Mutations in a two-helix minibinder directed at THO complex subunit 6 homolog

A phenylalanine closes the target chain, offering an aromatic ring beside a surface of β-strands and their loops. The target is THO complex subunit 6 homolog from Percomorphaceae, possibly a single domain of it, and the binder has 65 residues. All structures and binding effects described here are computed, and none has been measured.

Target sequence: TDSRVFQSCARPQYGKWISCLTTDSDWMLCGGGPSLSLWHLRSLSPTSIFPLTGCQRQTSFYQDMILAVGEGPSVAHCLLGGEVKAQIPCTPQSLNTLQLNTNSAEHRMLTVGGSSNHIDVFTNLSYRAFSLSF

Starting binder sequence: GEEEIRELERKEADVTRKAEKEFEEILRAMGYSDDDIRANLEALRATLSKVLDEQFADKIEELEN

Predicted starting complex, target first:
């Protein structure tokens, strides 16, 4: 990824900062404040801005959607066109990571964690299957 | 002190092993294959490491002040 793309994503004059970056093919997700954005790398322009509040700390592409976690207690499910389809509640009050296993299409799991002694595990992205406490 | 920090690090390792065992047991009971369990365990380790690193870093800073 060239430096011009990073300069376009980090726009201090608008109060924009970067707290996470994720790429897939020609696309890049730029997370942080104040908003999550989707960028086309060859045009160096945003194609979508997602109306999420709070700093996003980690994002991931998933099929035709985007998953994001951050300062709130939920995993955001975003459509590529800019709509936030759902925000699924999690046990931690604030989240700092999500991990999506991509090795098996049939058995993909999402694990999320943050400001609690719990790791939430999703075997269906619409709801938490179980939580590990530690 | 330094001994308290070392004890916290030992507890982190123990917590990690217990969480990984429980995760594996739940997945096996749900019918996942060993290959799927191993792959998902990698994701769990990454999630758990990030969470624990932040918690223990906060705790260590608290002890040093």
């Amino acid at each position: 990824t060239d430096s011009r793309v990073f300069q376009s994503c980090a726009r201090p004059q608008y109060g924009k900062w970067i707290s996470c970056l994720t790429t897939d093919s020609d696309w890049m997700l730029c997370g942080g404040g104040p908003s999550l954005s989707l960028w086309h790398l060859r045009s160096l322009s945003p194609t979508s801005i997602f109306p999420l509040t709070g700093c996003q700390r980690q994002t991931s592409f998933y099929q035709d959607m985007i998953l994001a976690v951050g300062e709130g207690p939920s995993v955001a499910h975003c459509l590529l066109g800019g709509e936030v389809k759902a925000q699924i509640p999690c046990t931690p009050q604030s989240l700092n990571t999500l991990q999506l296993n991509t090795n098996s299409a049939e058995h993909r799991m999402l694990t999320v964690g943050g400001s609690s002694n719990h790791i939430d595990v999703f075997t269906n992205l619409s709801y938490r299957a179980f939580s590990l406490s530690f | 002190g330094e001994e308290e920090i070392r004890e916290l690090e030992r507890k982190e390792a123990d917590v990690t092993r217990k969480a990984e065992k429980e995760f594996e047991e739940i997945l096996r009971a749900m019918g996942y294959s060993d290959d799927d369990i191993r792959a998902n365990l990698e994701a769990l380790r990454a999630t758990l490491s990030k969470v624990l690193d932040e918690q223990f870093a906060d705790k260590i800073e608290e002890l040093e002040n």

In the starting model, the binder's first helix lies against target F130, L132 and the terminal F134, and Y32 in its connecting loop meets target H107 and M109. Its second helix crosses the target strands bearing N96 to N101, T111 and I119, and also reaches F134. Each design mutates the current lead, the best binder up to that point, and is compared with it. Mutations always refer to the binder.

The first design carries V15I, and its predicted affinity is an improvement over the starting binder. Valine and isoleucine at this first-helix position both rest against target F134. Isoleucine keeps the branched, nonpolar shape and adds a carbon, which plausibly covers the ring more fully. This design becomes the current lead.

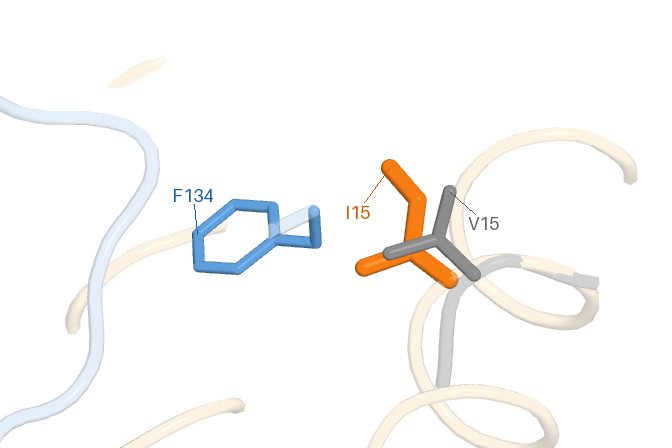
V15I beside target F134, with the old side chain gray, the new one orange and target residues blue. Dashes in these pictures mark polar contacts in a single prediction; the discussion ignores those that don't recur across predictions.

K18A makes predicted binding no different. Neither lysine nor alanine at this first-helix position holds a steady contact with the target. Hydrogen bonds appear elsewhere, from binder N40 to the backbone of target M109 and from binder E42 to target N103, without evident benefit. The mutation is not kept.

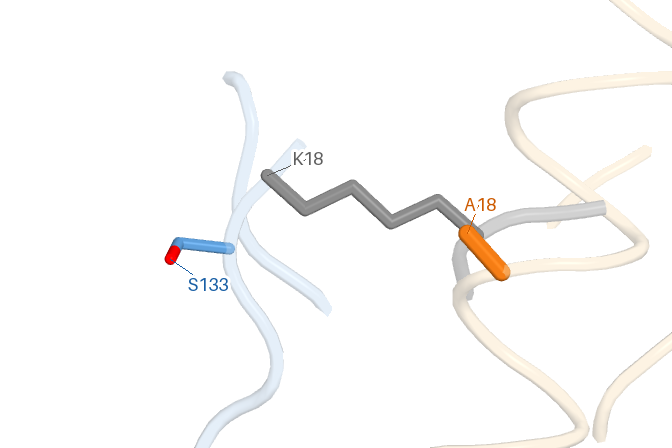
K18A with target S133.

With A43N and T47V together, modelled binding of the target improves. In the second helix, A43 only grazes target Q99, N101 and T111, whereas the longer asparagine settles against Q99. Valine at 47 gives up threonine's hydrogen bond to target T111 and its contact with V112, keeps T97, T111 and I119, and adds Q99. A nonpolar group of the same shape may suit this partly hydrophobic patch, although the two mutations cannot be credited separately. Binder E54 also gains a salt bridge to target R57. Both mutations enter the current lead.

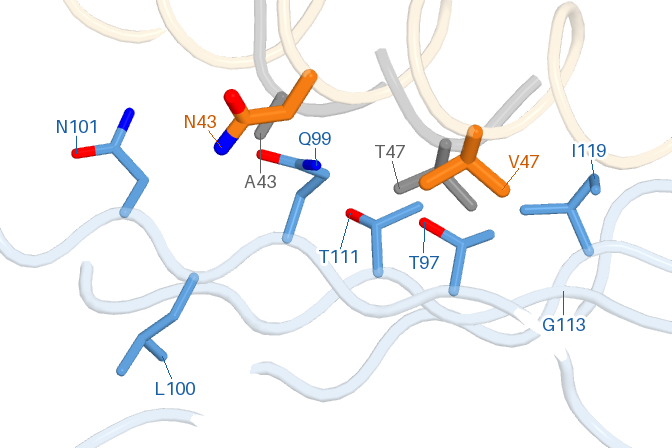
T47V and A43N among target T97, Q99, N101, T111 and I119.

The pairing of A39K with L48G seems to hurt predicted binding badly. Lysine at 39 reaches target N103, which alanine scarcely meets. At 48, however, leucine lies against target I119 and F134, and glycine retains only a faint contact with I119. Binder M30 also leaves target F130, and the salt bridge to target R57 disappears. Removing a hydrophobic side chain and placing flexible glycine within the second helix is the likelier cause, though the lysine may contribute. Neither mutation is kept.

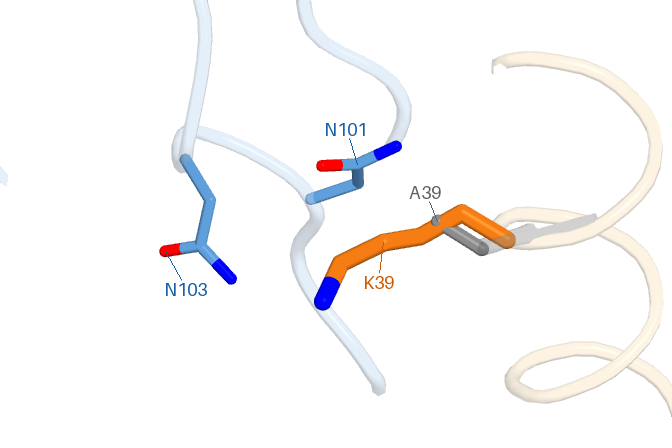
A39K near target N101 and N103.

After E54V, the computed affinity for the target is about the same. Glutamate at this second-helix position forms the salt bridge with target R57 and a hydrogen bond to N96, while valine merely brushes N96. These polar links apparently add little net benefit, perhaps because water solvates the separated partners just as well. The current lead is unchanged.

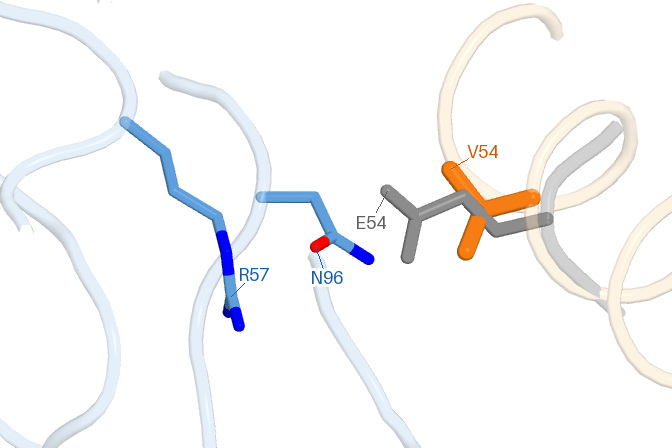
E54V with target R57 and N96.

For the combination of A19K, A39S and E54V, the affinity prediction is an improvement over the current lead. A19 hardly reaches target L132, but lysine stretches from the first helix to lie against F134 and hydrogen bond to the backbone of S133. Serine at 39 turns marginal contacts with target N101 and N103 into hydrogen bonds, as suits a small hydroxyl between amides. V54 again forfeits the polar links of glutamate.

Elsewhere, binder N43 bonds to the backbone of target L100, V47 meets target V112, and F23 loses target M109. Since E54V alone is neutral, the gain probably comes from K19, S39 or both. All three mutations are carried forward.

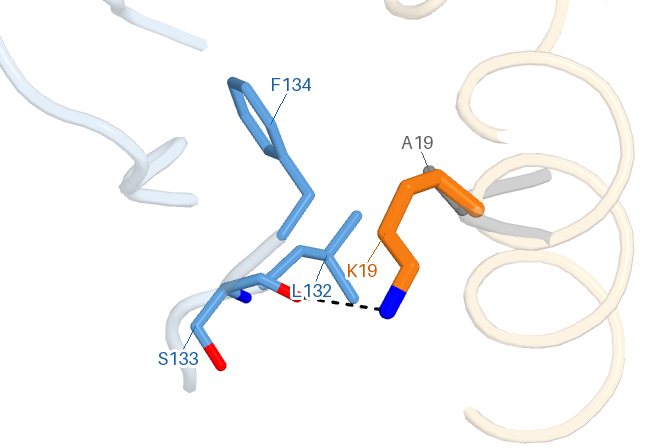
A19K beside target L132, S133 and F134.

I15G, Y32E and N43D together make predicted binding much weaker. Glycine at 15 abandons target F134 and may loosen the first helix. Glutamate at 32 hydrogen bonds to target H107 but loses the tyrosine's contact with M109, as does binder L27. Aspartate at 43 stays against target Q99 and exchanges the L100 backbone bond for one to N101. Lost hydrophobic cover over F134 and M109 is a reasonable explanation, but this design does not apportion the damage. It is set aside.

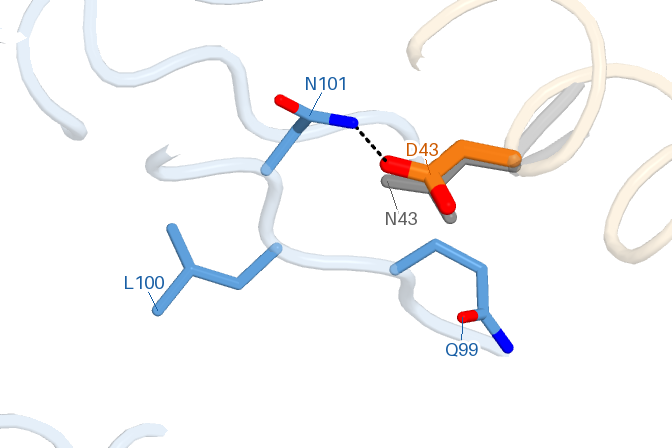
N43D with target Q99, L100 and N101.

Modelled binding after E2R, I37V and A46I remains comparable. Position 2, at the start of the first helix, and position 37, early in the second, have no lasting target contact before or after mutation. Isoleucine at 46 meets target Q99 just as alanine does, so its added bulk finds no new partner. None of the three is kept.

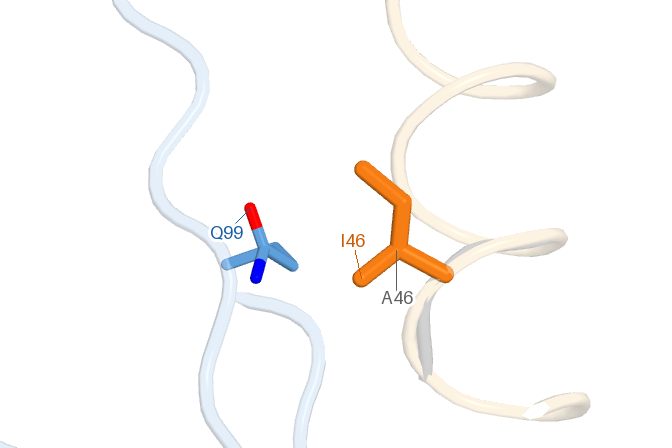
A46I beside target Q99.

The set Y32L, N43L and L44F seems to do nothing to predicted binding. Leucine at 32 keeps target H107 but loses M109. Leucine at 43 lies against target Q99 and N101, with no side-chain group able to bond to the L100 backbone. Phenylalanine at 44 retains target L132 and extends to I119. Gains and losses may cancel, or each may be small. The current lead stands.

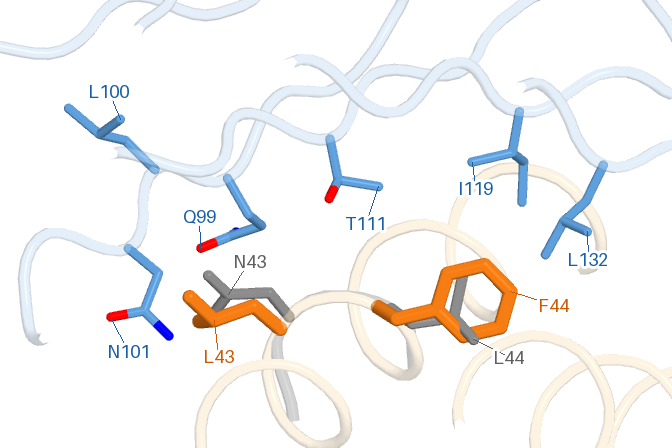
N43L and L44F among target Q99, L100, N101, I119 and L132.

After N43D alone, the expected affinity is essentially the same. Aspartate again keeps target Q99 and trades the L100 backbone bond for a bond to N101, while binder S39 adds contacts with target N101 and N103. This polar patch appears to accept either arrangement, which points to I15G, Y32E or both as the source of the earlier large decline. N43 is retained.

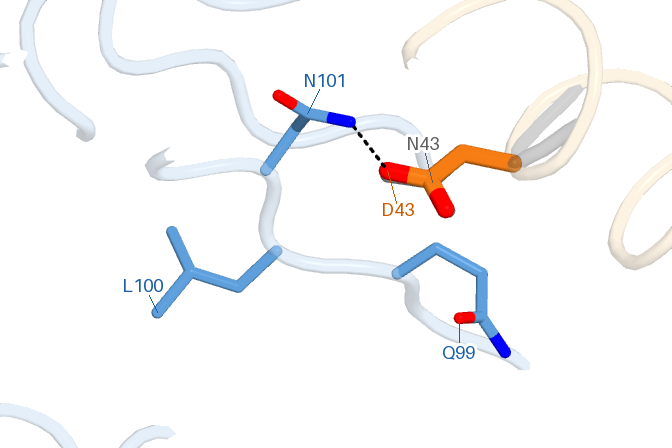
N43D on its own, with target Q99, L100 and N101.

For I15L, Y32F and V51L, the predicted affinity is a decline from the current lead. Leucine at 15 still meets target F134, and phenylalanine at 32 still meets H107 and M109. In the second helix, V51 rests on target G113, whereas leucine spreads to G114, I119 and F134 as well. Binder V47 loses target V112, but the contacts overall do not explain the decline. Crowding by L51 is one possibility, as is a poorer fit at 15 or 32. The mutations are discarded.

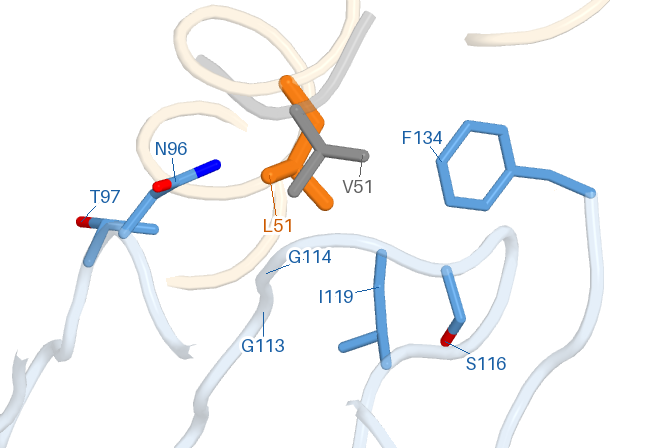
V51L among target G113, G114, I119 and F134.

S49T with F56Y makes computed binding no different. Both are conservative mutations in the second helix, and neither position engages the target steadily in either form. The contact between binder V47 and target V112 lapses here too, with no apparent cost. The current lead is retained.

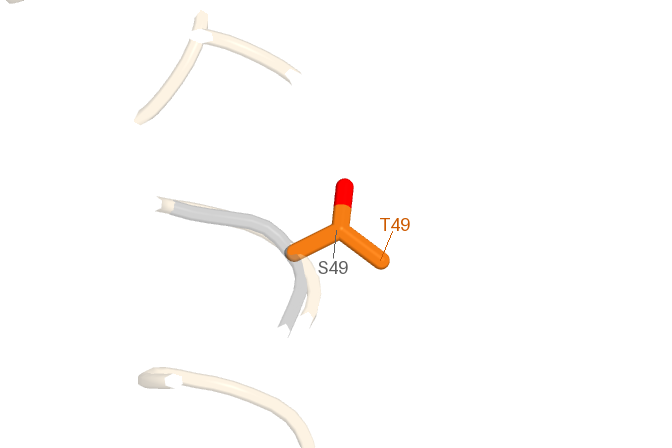
S49T, with no target residue close enough to be drawn.

Predicted binding after E2R, K19Q and A46I stays comparable. Position 2 remains free of the target, and position 46 still meets only target Q99. Glutamine at 19 reproduces both roles of lysine, bonding to the backbone of target S133 and lying against F134. Length and a hydrogen-bond donor therefore seem to matter more here than positive charge. These mutations are not adopted.

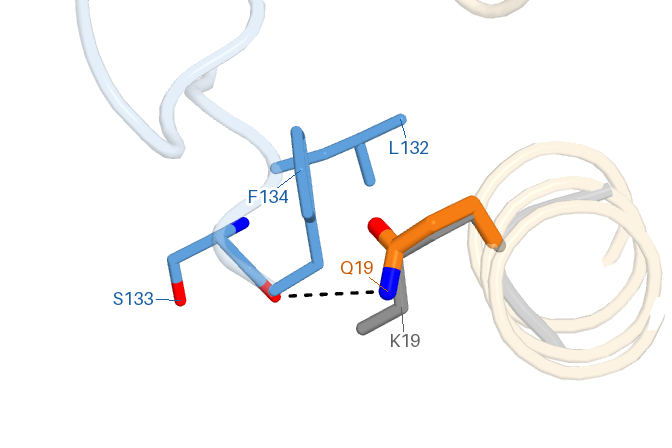
K19Q beside target L132, S133 and F134.

The E62R mutation seems to have no effect on predicted binding. It reverses a charge near the end of the second helix, where neither side chain has a stable target partner. E62 stays in the current lead.

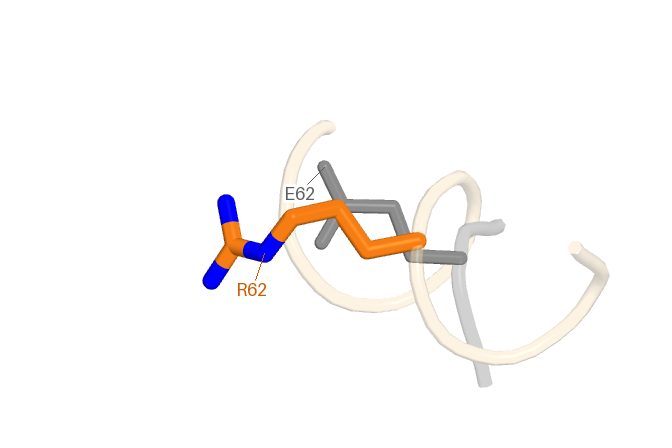
E62R, with no target residue near enough to be shown.

After A46I alone, the modelled affinity is about the same. Alanine and isoleucine both contact target Q99, and the isolated mutation agrees with the combinations that include it. Extra hydrocarbon beside this polar residue appears to offer nothing, and A46 is retained.

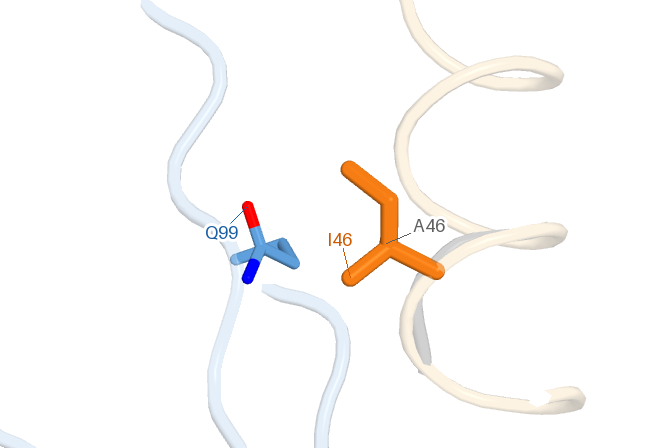
A46I on its own, beside target Q99.

For D53E, the affinity prediction shows no departure from the current lead. The mutation lengthens an acidic side chain in the second helix that makes no persistent target contact at either length. Binder V47 again slips from target V112 without consequence. The mutation is not kept.

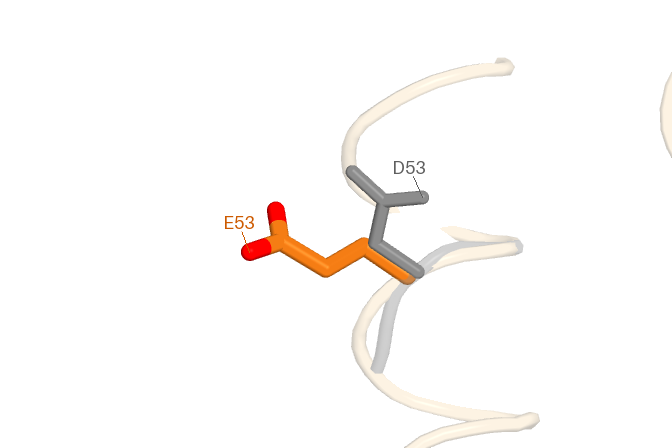
D53E, with no target residue within drawing range.

N43D, Q55L and E62R together leave predicted binding no different. D43 repeats its switch from target L100 to N101, and position 62 stays out of contact. Q55, in the second helix, hydrogen bonds to target N117 and the backbone of S116, while leucine gives up both and meets F134 instead. Since the other two mutations are individually neutral, this looks like a roughly even exchange of polar for hydrophobic contact. The current lead is unchanged.

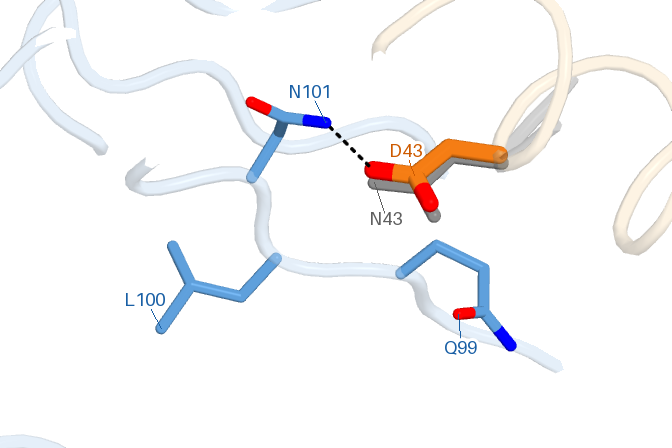
N43D in this combination, with target Q99, L100 and N101.

Computed binding after V54A remains comparable. Both side chains only skim target N96. Binder K50 gains a bond to the N96 backbone, and V47 loses target V112. Together with the neutral E54V result, this suggests that little depends on position 54, and valine is retained.

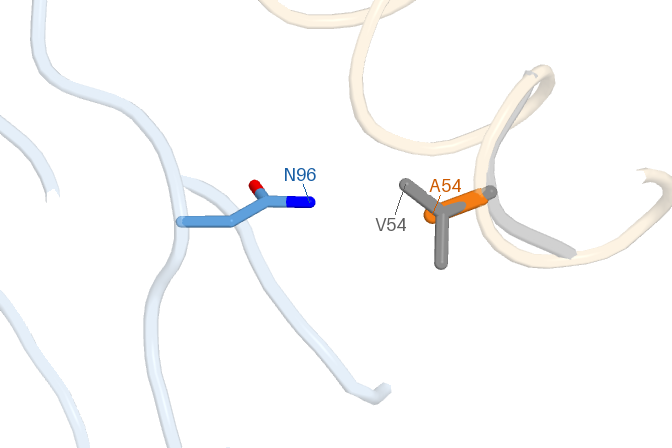
V54A beside target N96.

The best design overall carries V15I, A19K, A39S, A43N, T47V and E54V. It is predicted to bind far better than the starting binder, and its interface is modelled with confidence.

Final binder sequence: GEEEIRELERKEADITRKKEKEFEEILRAMGYSDDDIRSNLENLRAVLSKVLDVQFADKIEELEN

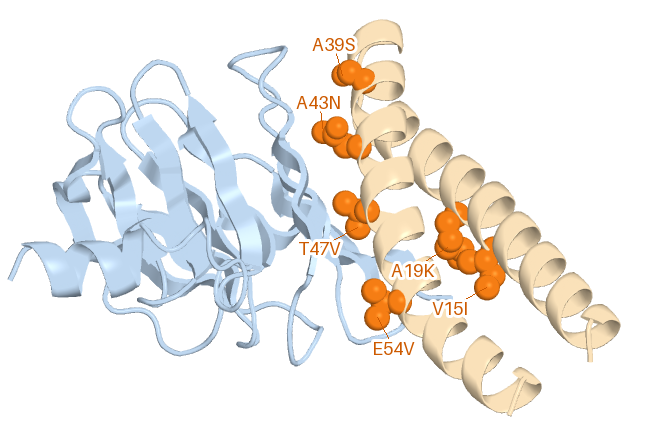
The final complex, with the target pale blue, the binder pale orange and side chains that differ from the start as orange spheres.

The predictions favor a binder that surrounds target F134 with hydrocarbon, using isoleucine at 15, leucines at 48 and 52, and a long side chain at 19, lysine or glutamine, that also bonds to the target S133 backbone. Binder F23, I26, L27, M30 and L44 cover the hydrophobic stretch of target M109, V121, F130 and L132, with Y32 over H107 and M109, although most of these positions are not varied. The favored design places compact valines at 47, against target T97, T111 and I119, and at 51, over G113. Opposite the target amides Q99, N101 and N103, it has a small hydrogen-bonding serine at 39 and asparagine at 43, where aspartate serves about equally well.

The predictions argue against glycine at 15 or 48, and more tentatively against glutamate at 32 or added bulk at 51, all judged only in combination with other mutations. They show no reward for a larger side chain at 46, for the salt bridge from 54 to target R57, or for the surface mutations tried away from the interface.